# Fitting a minibinder to a phage head-tail adapter

The phage head-tail adapter protein from Lactobacillales poses a mixed chemical problem. Its strands expose aromatic and aliphatic side chains, while nearby loops carry both positive and negative charges. A binder has to cover greasy surface while making up for the water it strips from polar groups.

Target sequence: MNPLRKRLVFDIYKSTPVRGPSGSLKDGWVKQDAQIVVSLYDQSAQNQLTFGSSGARVKQYDYLGLTKKKTLIAGKYRLERDGVKYLVKGVNNEGRLAQLFLEVIANG

Starting 84-residue minibinder: HHLPPGHVPIVNVPKDGGPLEVRTLYLNKDMSVLFRVDILAKALRMIDDLIEKYPKYRKELEIYKKMVIKMLDGEVDPKGEDNQ

The predicted pose of the binder on its target:
């Protein structure tokens, strides 16, 4: 594998709110049977708009993920690998590869 | 809406409301794949933000967006494992 195009395997968790003992809904994440192969590209170090003079704002996320799997939905899925959790904040399926806009979640 | 091969559109909305201002940045073969992907990802995010902010330019901006997406796909999966 060319390290410049690292394809990594992630566990998939789906957002599934659950009712706790008090009857209130709580955040729940259910591990899915399938995994996903994603190429990750670090975007956190460049948070400034550097290419245009129009003042258009660039949305913040930690990683761009590119994958052939087009089944994920923004806000409904979380990826995990090596103890690191990545919230899927956005998805674009218009190209040959899906673009995943990922935010790293601090481990509790 | 034609760009030389290997050139990334860097799009700007003019303050006078005229036609889009488009500059190009050549993705030099001496650049690493990581650096080329970074440029393409940023260009894509800029275009998405402009589409949201300037609805009247949406049609033209989407043309440039498709060009950037195609280039980004090619950098990440150059063999086209899904047939290009």
């Amino acid at each position: 594998m060319n390290p410049l195009r690292k394809r990594l395997v992630f566990d998939i968790y789906k957002s599934t709110p659950v009712r706790g003992p008090s009857g209130s809904l709580k955040d729940g994440w259910v591990k899915q049977d399938a995994q996903i192969v994603v190429s990750l590209y670090d975007q956190s170090a460049q948070n400034q708009l550097t290419f245009g003079s129009s003042g258009a704002r660039v949305k913040q996320y930690d990683y761009l993920g590119l994958t052939k799997k087009k089944t994920l939905i923004a806000g409904k899925y979380r990826l995990e690998r090596d103890g690191v959790k990545y919230l899927v904040k956005g998805v674009n399926n218009e190209g040959r590869l899906a673009q995943l806009f990922l935010e790293v979640i601090a481990n509790g | 809406h034609h760009l030389p091969p290997g050139h990334v559109p860097i799009v700007n909305v003019p303050k006078d409301g005229g036609p889009l201002e488009v500059r190009t940045l050549y993705l030099n073969k001496d650049m690493s794949v990581l650096f080329r992907v970074d440029i393409l990802a940023k260009a894509l995010r800029m275009i998405d933000d402009l589409i949201e902010k300037y609805p009247k330019y949406r049609k033209e901006l989407e043309i440039y967006k498709k060009m950037v997406i195609k280039m980004l796909d090619g950098e990440v999966d150059p063999k086209g494992e899904d047939n290009q």

All structures and effects here come from comparing computer predictions, and none is measured. Each mutant is compared with the parent, the best design so far. Residues belong to the binder unless marked as the target's.

## V76I and D77W

Problem: V76, in helix 2, rests against target Y41, L66 and L97, while loop residue D77 forms salt bridges with target R7 and R96. What do larger side chains do here?

Solution: They are predicted to diminish binding sharply, and no reliable pose emerges. Crowding and lost charge pairing are both plausible causes.

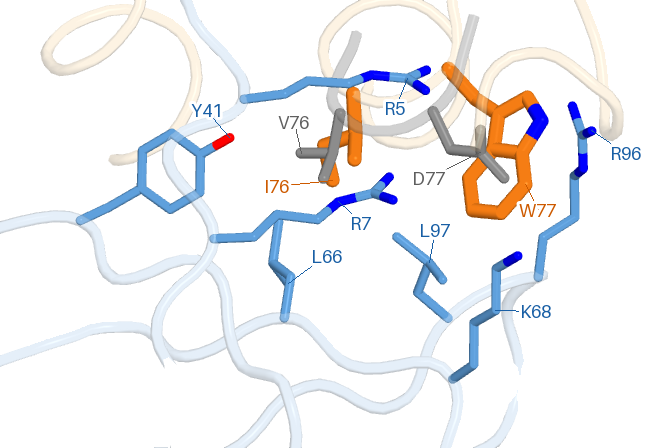
V76I and D77W near target Y41, L66 and R96, with old side chains gray, new ones orange and target residues blue. Only one of the repeated predictions is pictured each time, with dashes for its possible hydrogen bonds; the discussion ignores those that don't recur across predictions.

## K42Q and D49S

Problem: In helix 1, K42 lies against target F51 and D49 against target R57. How do neutral polar replacements fare?

Solution: Predicted binding is greatly diminished, leaving the binder's placement uncertain. The shorter side chains may not reach their partners.

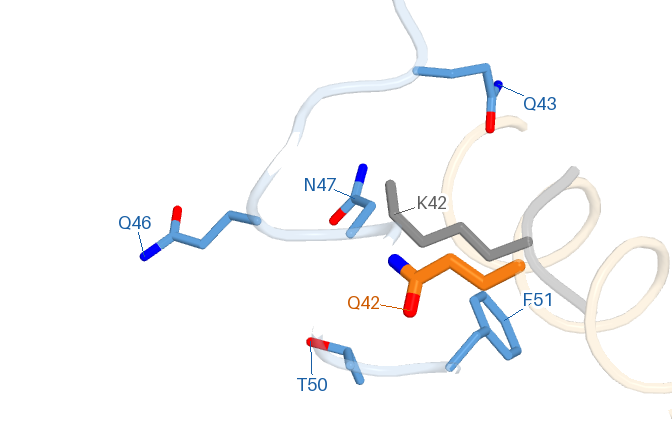
K42Q beside target Q43, Q46 and F51.

## V13P and I69E

Problem: Loop residue V13 has no lasting target contact, and I69 in helix 2 grazes target N92, E94, G95 and Q99. What happens with proline and glutamate?

Solution: This mutant is predicted to diminish binding severely and has no dependable pose. Glutamate may repel target E94, or proline may distort the binder's loop.

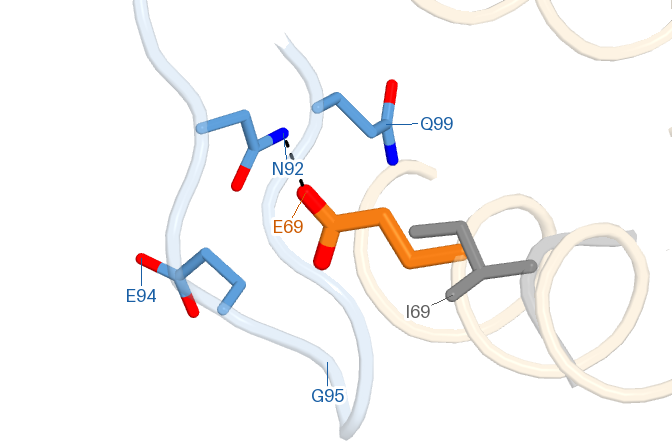
I69E near target N92, E94 and Q99.

## K65R and V76M

Problem: In helix 2, K65 pairs with target E94, and V76 meets target Y41, L66 and L97. Does size matter when chemical character is kept?

Solution: Modelled binding is strongly diminished, with no clear docking position. Methionine may be too long for valine's place, though arginine could also be responsible.

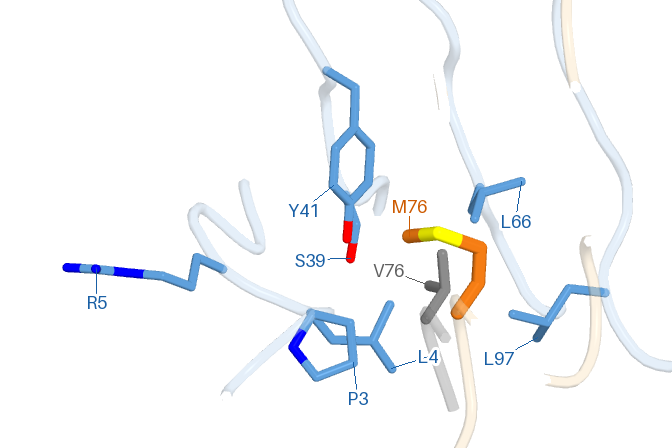
V76M among target Y41, L66 and L97.

## D38N and K53R

Problem: In helix 1, D38 hydrogen-bonds to target Q43, and K53 brushes target G55. What do an amide and an arginine change?

Solution: They are predicted to boost binding greatly, and this mutant becomes the parent. N38 hydrogen-bonds to the target backbone at D42 and Q46, as R53 does at target G55. I39 and K42 also gain contact with target L49. Unlike aspartate, asparagine can donate hydrogen bonds to carbonyls, which probably helps, but the two edits cannot be separated.

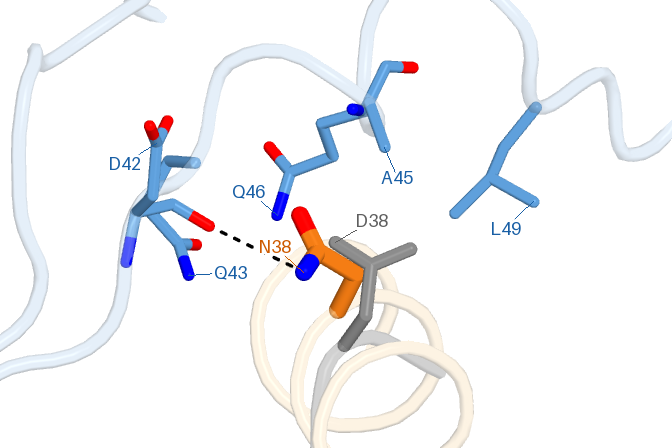
D38N beside target D42, Q43 and Q46.

## A41S and D49E

Problem: In helix 1, A41 skims target Q43, Q46 and L64, while D49 touches target A56 and hydrogen-bonds to the backbone of target R57. What follows from adding a hydroxyl and lengthening the acid?

Solution: The pair is predicted to diminish binding heavily, and the complex is no longer well defined. Since serine also accompanies a loss at position 49, aspartate's particular reach may matter.

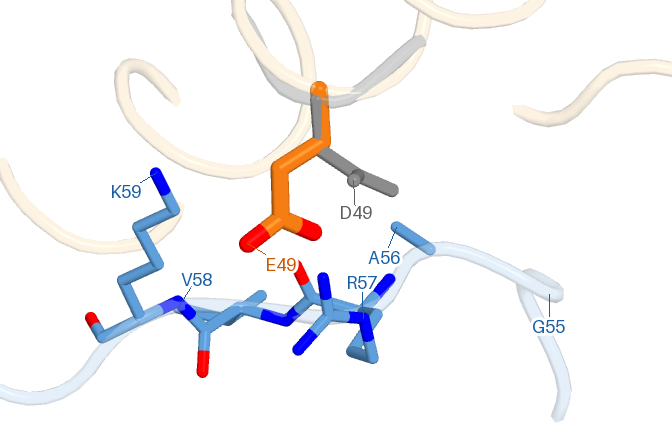
D49E, overlaid on the parent's pose, near target A56, R57 and V58.

## D48M and L50R

Problem: In helix 1, D48 has no regular target partner, and L50 leans on target A56. What if the first turns greasy and the second charged?

Solution: Predicted binding gets a boost, so both edits carry forward. M48 settles against target N92 and F101, while R50 only grazes target G55 and V58. Covering the aromatic ring is a likely benefit, though R50 may contribute.

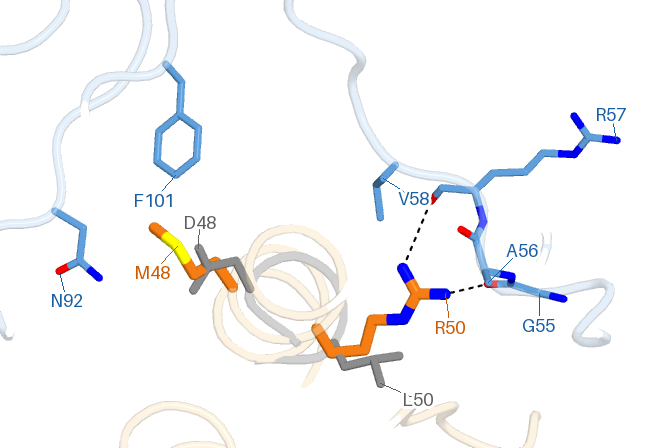
D48M and L50R with target A56, V58, N92 and F101.

## V37S and R50Q

Problem: In helix 1, V37 sits against target Y41, and R50 lightly touches target G55 and V58. How do serine and glutamine compare?

Solution: Together they are expected to diminish binding markedly. S37 only skims target Y41 and Q43, Q50 has no stable contact, and L72 and V76 each lose a target leucine. Serine probably loosens the hydrophobic cluster.

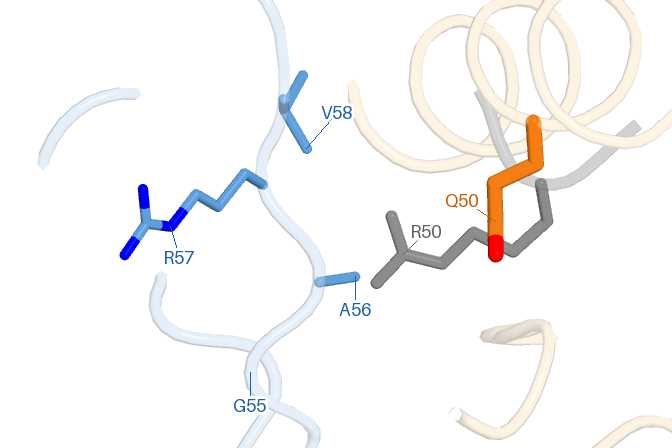
R50Q near target G55, A56 and V58.

## L25F and V76L

Problem: L25 in strand 2 touches target F51, and V76 meets target Y41, L66 and L97. What does extra hydrophobic bulk do?

Solution: Computed binding diminishes steeply. F25 still meets target F51, but L76 loses target L97, and L72 loses target L64. Despite new polar contacts, leucine may wedge helix 2 out of place, consistent with the other larger residues tried here.

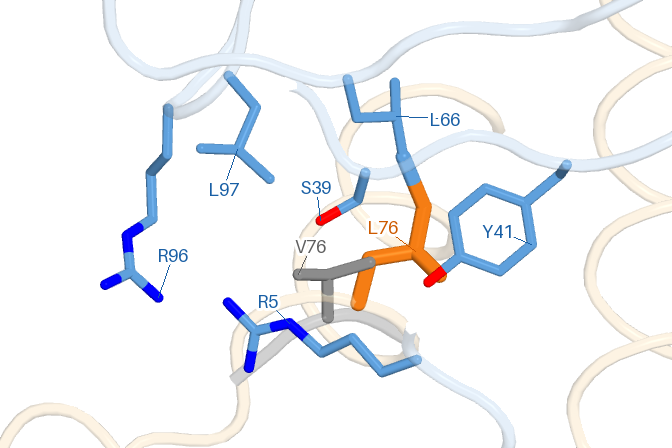
V76L among target Y41, L66 and L97.

## R23K and D82E

Problem: R23 in strand 2 brushes target F51, G52 and S53, while D82 in helix 3 has no consistent target contact. Do swaps that preserve charge matter here?

Solution: They are predicted to boost binding, and both join the parent. Neither new side chain holds onto the target. Elsewhere, N38 gains target A45 and M48 loses target N92, so the contacts offer no clear explanation.

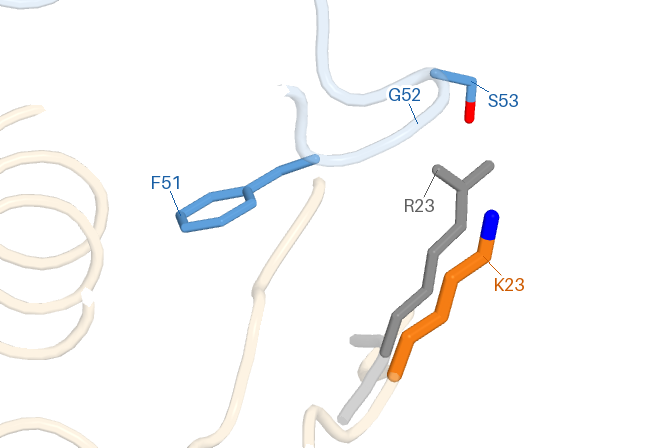
R23K near target F51, G52 and S53.

## N12R and L72N

Problem: N12 in strand 1 touches target S54, and L72 in helix 2 covers target L64 and L66. How do arginine and asparagine perform?

Solution: Binding is predicted to diminish drastically, with no trustworthy pose. An amide probably suits the target's leucines poorly, although arginine's bulk could also interfere.

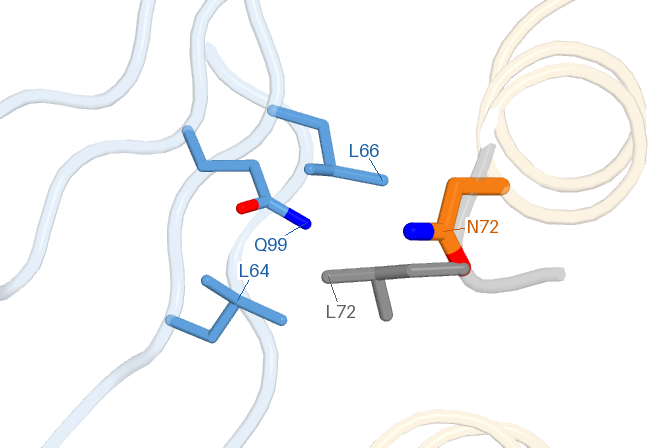
L72N beside target L64, L66 and Q99.

## R45E and P78D

Problem: R45 in helix 1 hydrogen-bonds to target Q43, Q46 and K59 and lies across target V58, Y61 and F101. P78 in helix 3 has no steady partner. What do acids do here?

Solution: They are predicted to diminish binding substantially. The pose shifts, and E45 keeps the packing but loses the hydrogen bonds, which glutamate cannot donate. A new salt bridge from D78 to target R96 apparently cannot compensate.

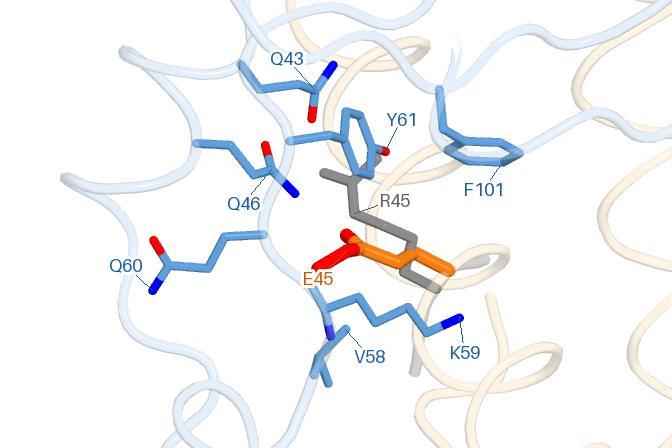
R45E among target Q43, Q46, K59 and Y61.

## F35M and D77R

Problem: F35 in helix 1 rests on target A45 and L49, and loop residue D77 pairs with target R96. What comes of removing the ring and reversing the charge?

Solution: Predicted binding is diminished. M35 makes no lasting contact, and R77 only grazes target R96. Lost packing and charge repulsion may both contribute.

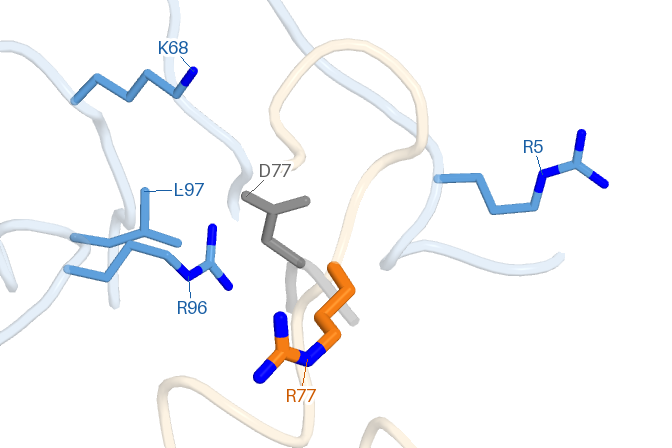
D77R near target R5, K68 and R96.

## I69Q and D73W

Problem: In helix 2, I69 skims the target around E94, while D73 hydrogen-bonds to the target backbone at R96 and L97. How does this region take an amide and an indole?

Solution: The edits are predicted to diminish binding greatly, leaving no convincing pose. Tryptophan is bulky and cannot accept hydrogen bonds as aspartate does, which may explain the loss.

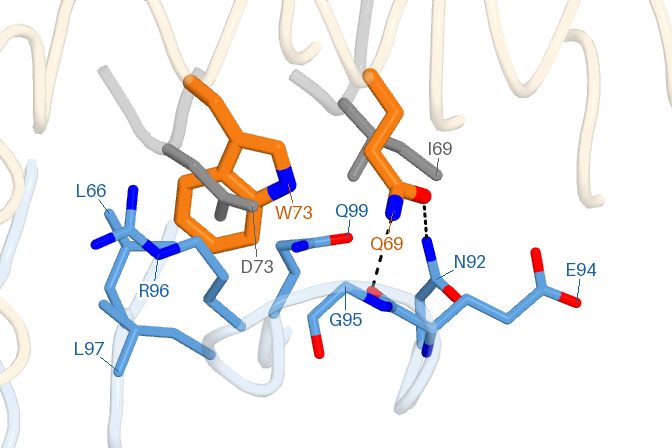
I69Q and D73W beside target E94, R96 and L97.

## K23N and R50K

Problem: K23 in strand 2 has no regular target partner, and R50 in helix 1 brushes target S54, A56 and V58. What do these peripheral swaps do?

Solution: Modelled binding diminishes. Neither new residue engages the target, and D49 loses target V58. Arginine may help position this stretch of helix, but the contacts give little evidence.

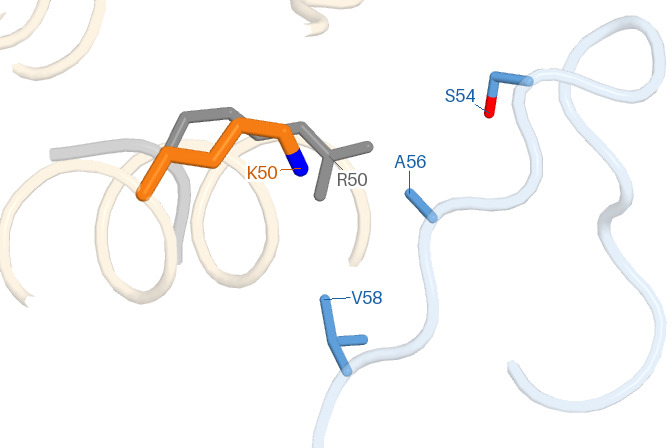
R50K near target S54, A56 and V58.

## I10M and E75F

Problem: I10 in strand 1 presses against target F51, and E75 in helix 2 grazes target P3. What do methionine and phenylalanine bring?

Solution: This pair is predicted to diminish binding sharply. The pose shifts, M10 leaves target F51, and F75 only brushes target Y41. I39 and K42 also lose interactions with target L49, suggesting that isoleucine helps seat this target loop.

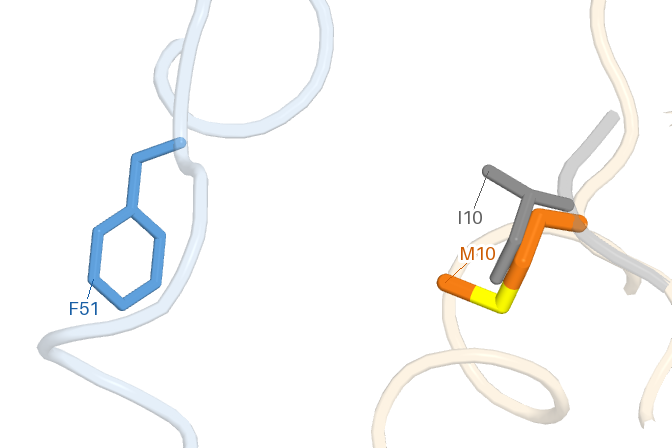
I10M beside target F51.

## What this target wants

The best design of the series carries R23K, D38N, D48M, L50R, K53R and D82E, which together are predicted to boost binding greatly over the start.

Final sequence: HHLPPGHVPIVNVPKDGGPLEVKTLYLNKDMSVLFRVNILAKALRMIMDRIERYPKYRKELEIYKKMVIKMLDGEVDPKGEENQ

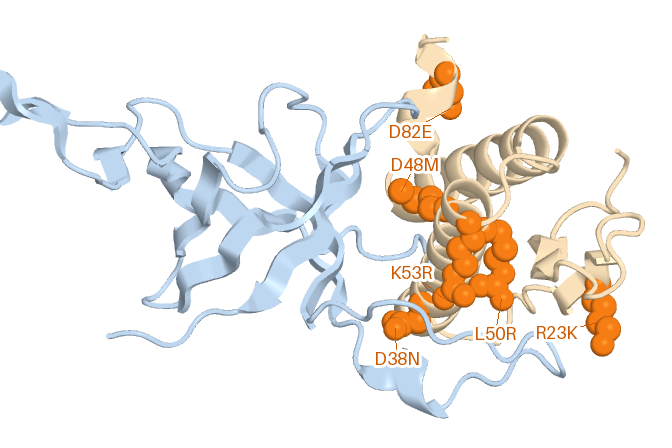
The final complex, with the target pale blue, the binder pale orange and side chains that differ from the start as orange spheres.

Because the edits come in pairs, preferences at single positions are inferences. The predictions favor closely fitted hydrophobic side chains: I10, L25, I39 and M46 around target F51, M48 on target F101, and V37, L72 and a compact V76 over the patch formed by target Y41, L64, L66 and L97.

They also favor polar groups matched to the target's backbone. N38, K42 and R45 supply hydrogen-bond donors along helix 1, and D73 supplies an acceptor for target R96 and L97. K65 and D77 complement the charges of target E94 and R96, and aspartate is preferred at position 49.

The predictions argue against extra bulk at positions 73 and 76, polar residues at 37, 69 and 72, and reversed charges at 45 and 77.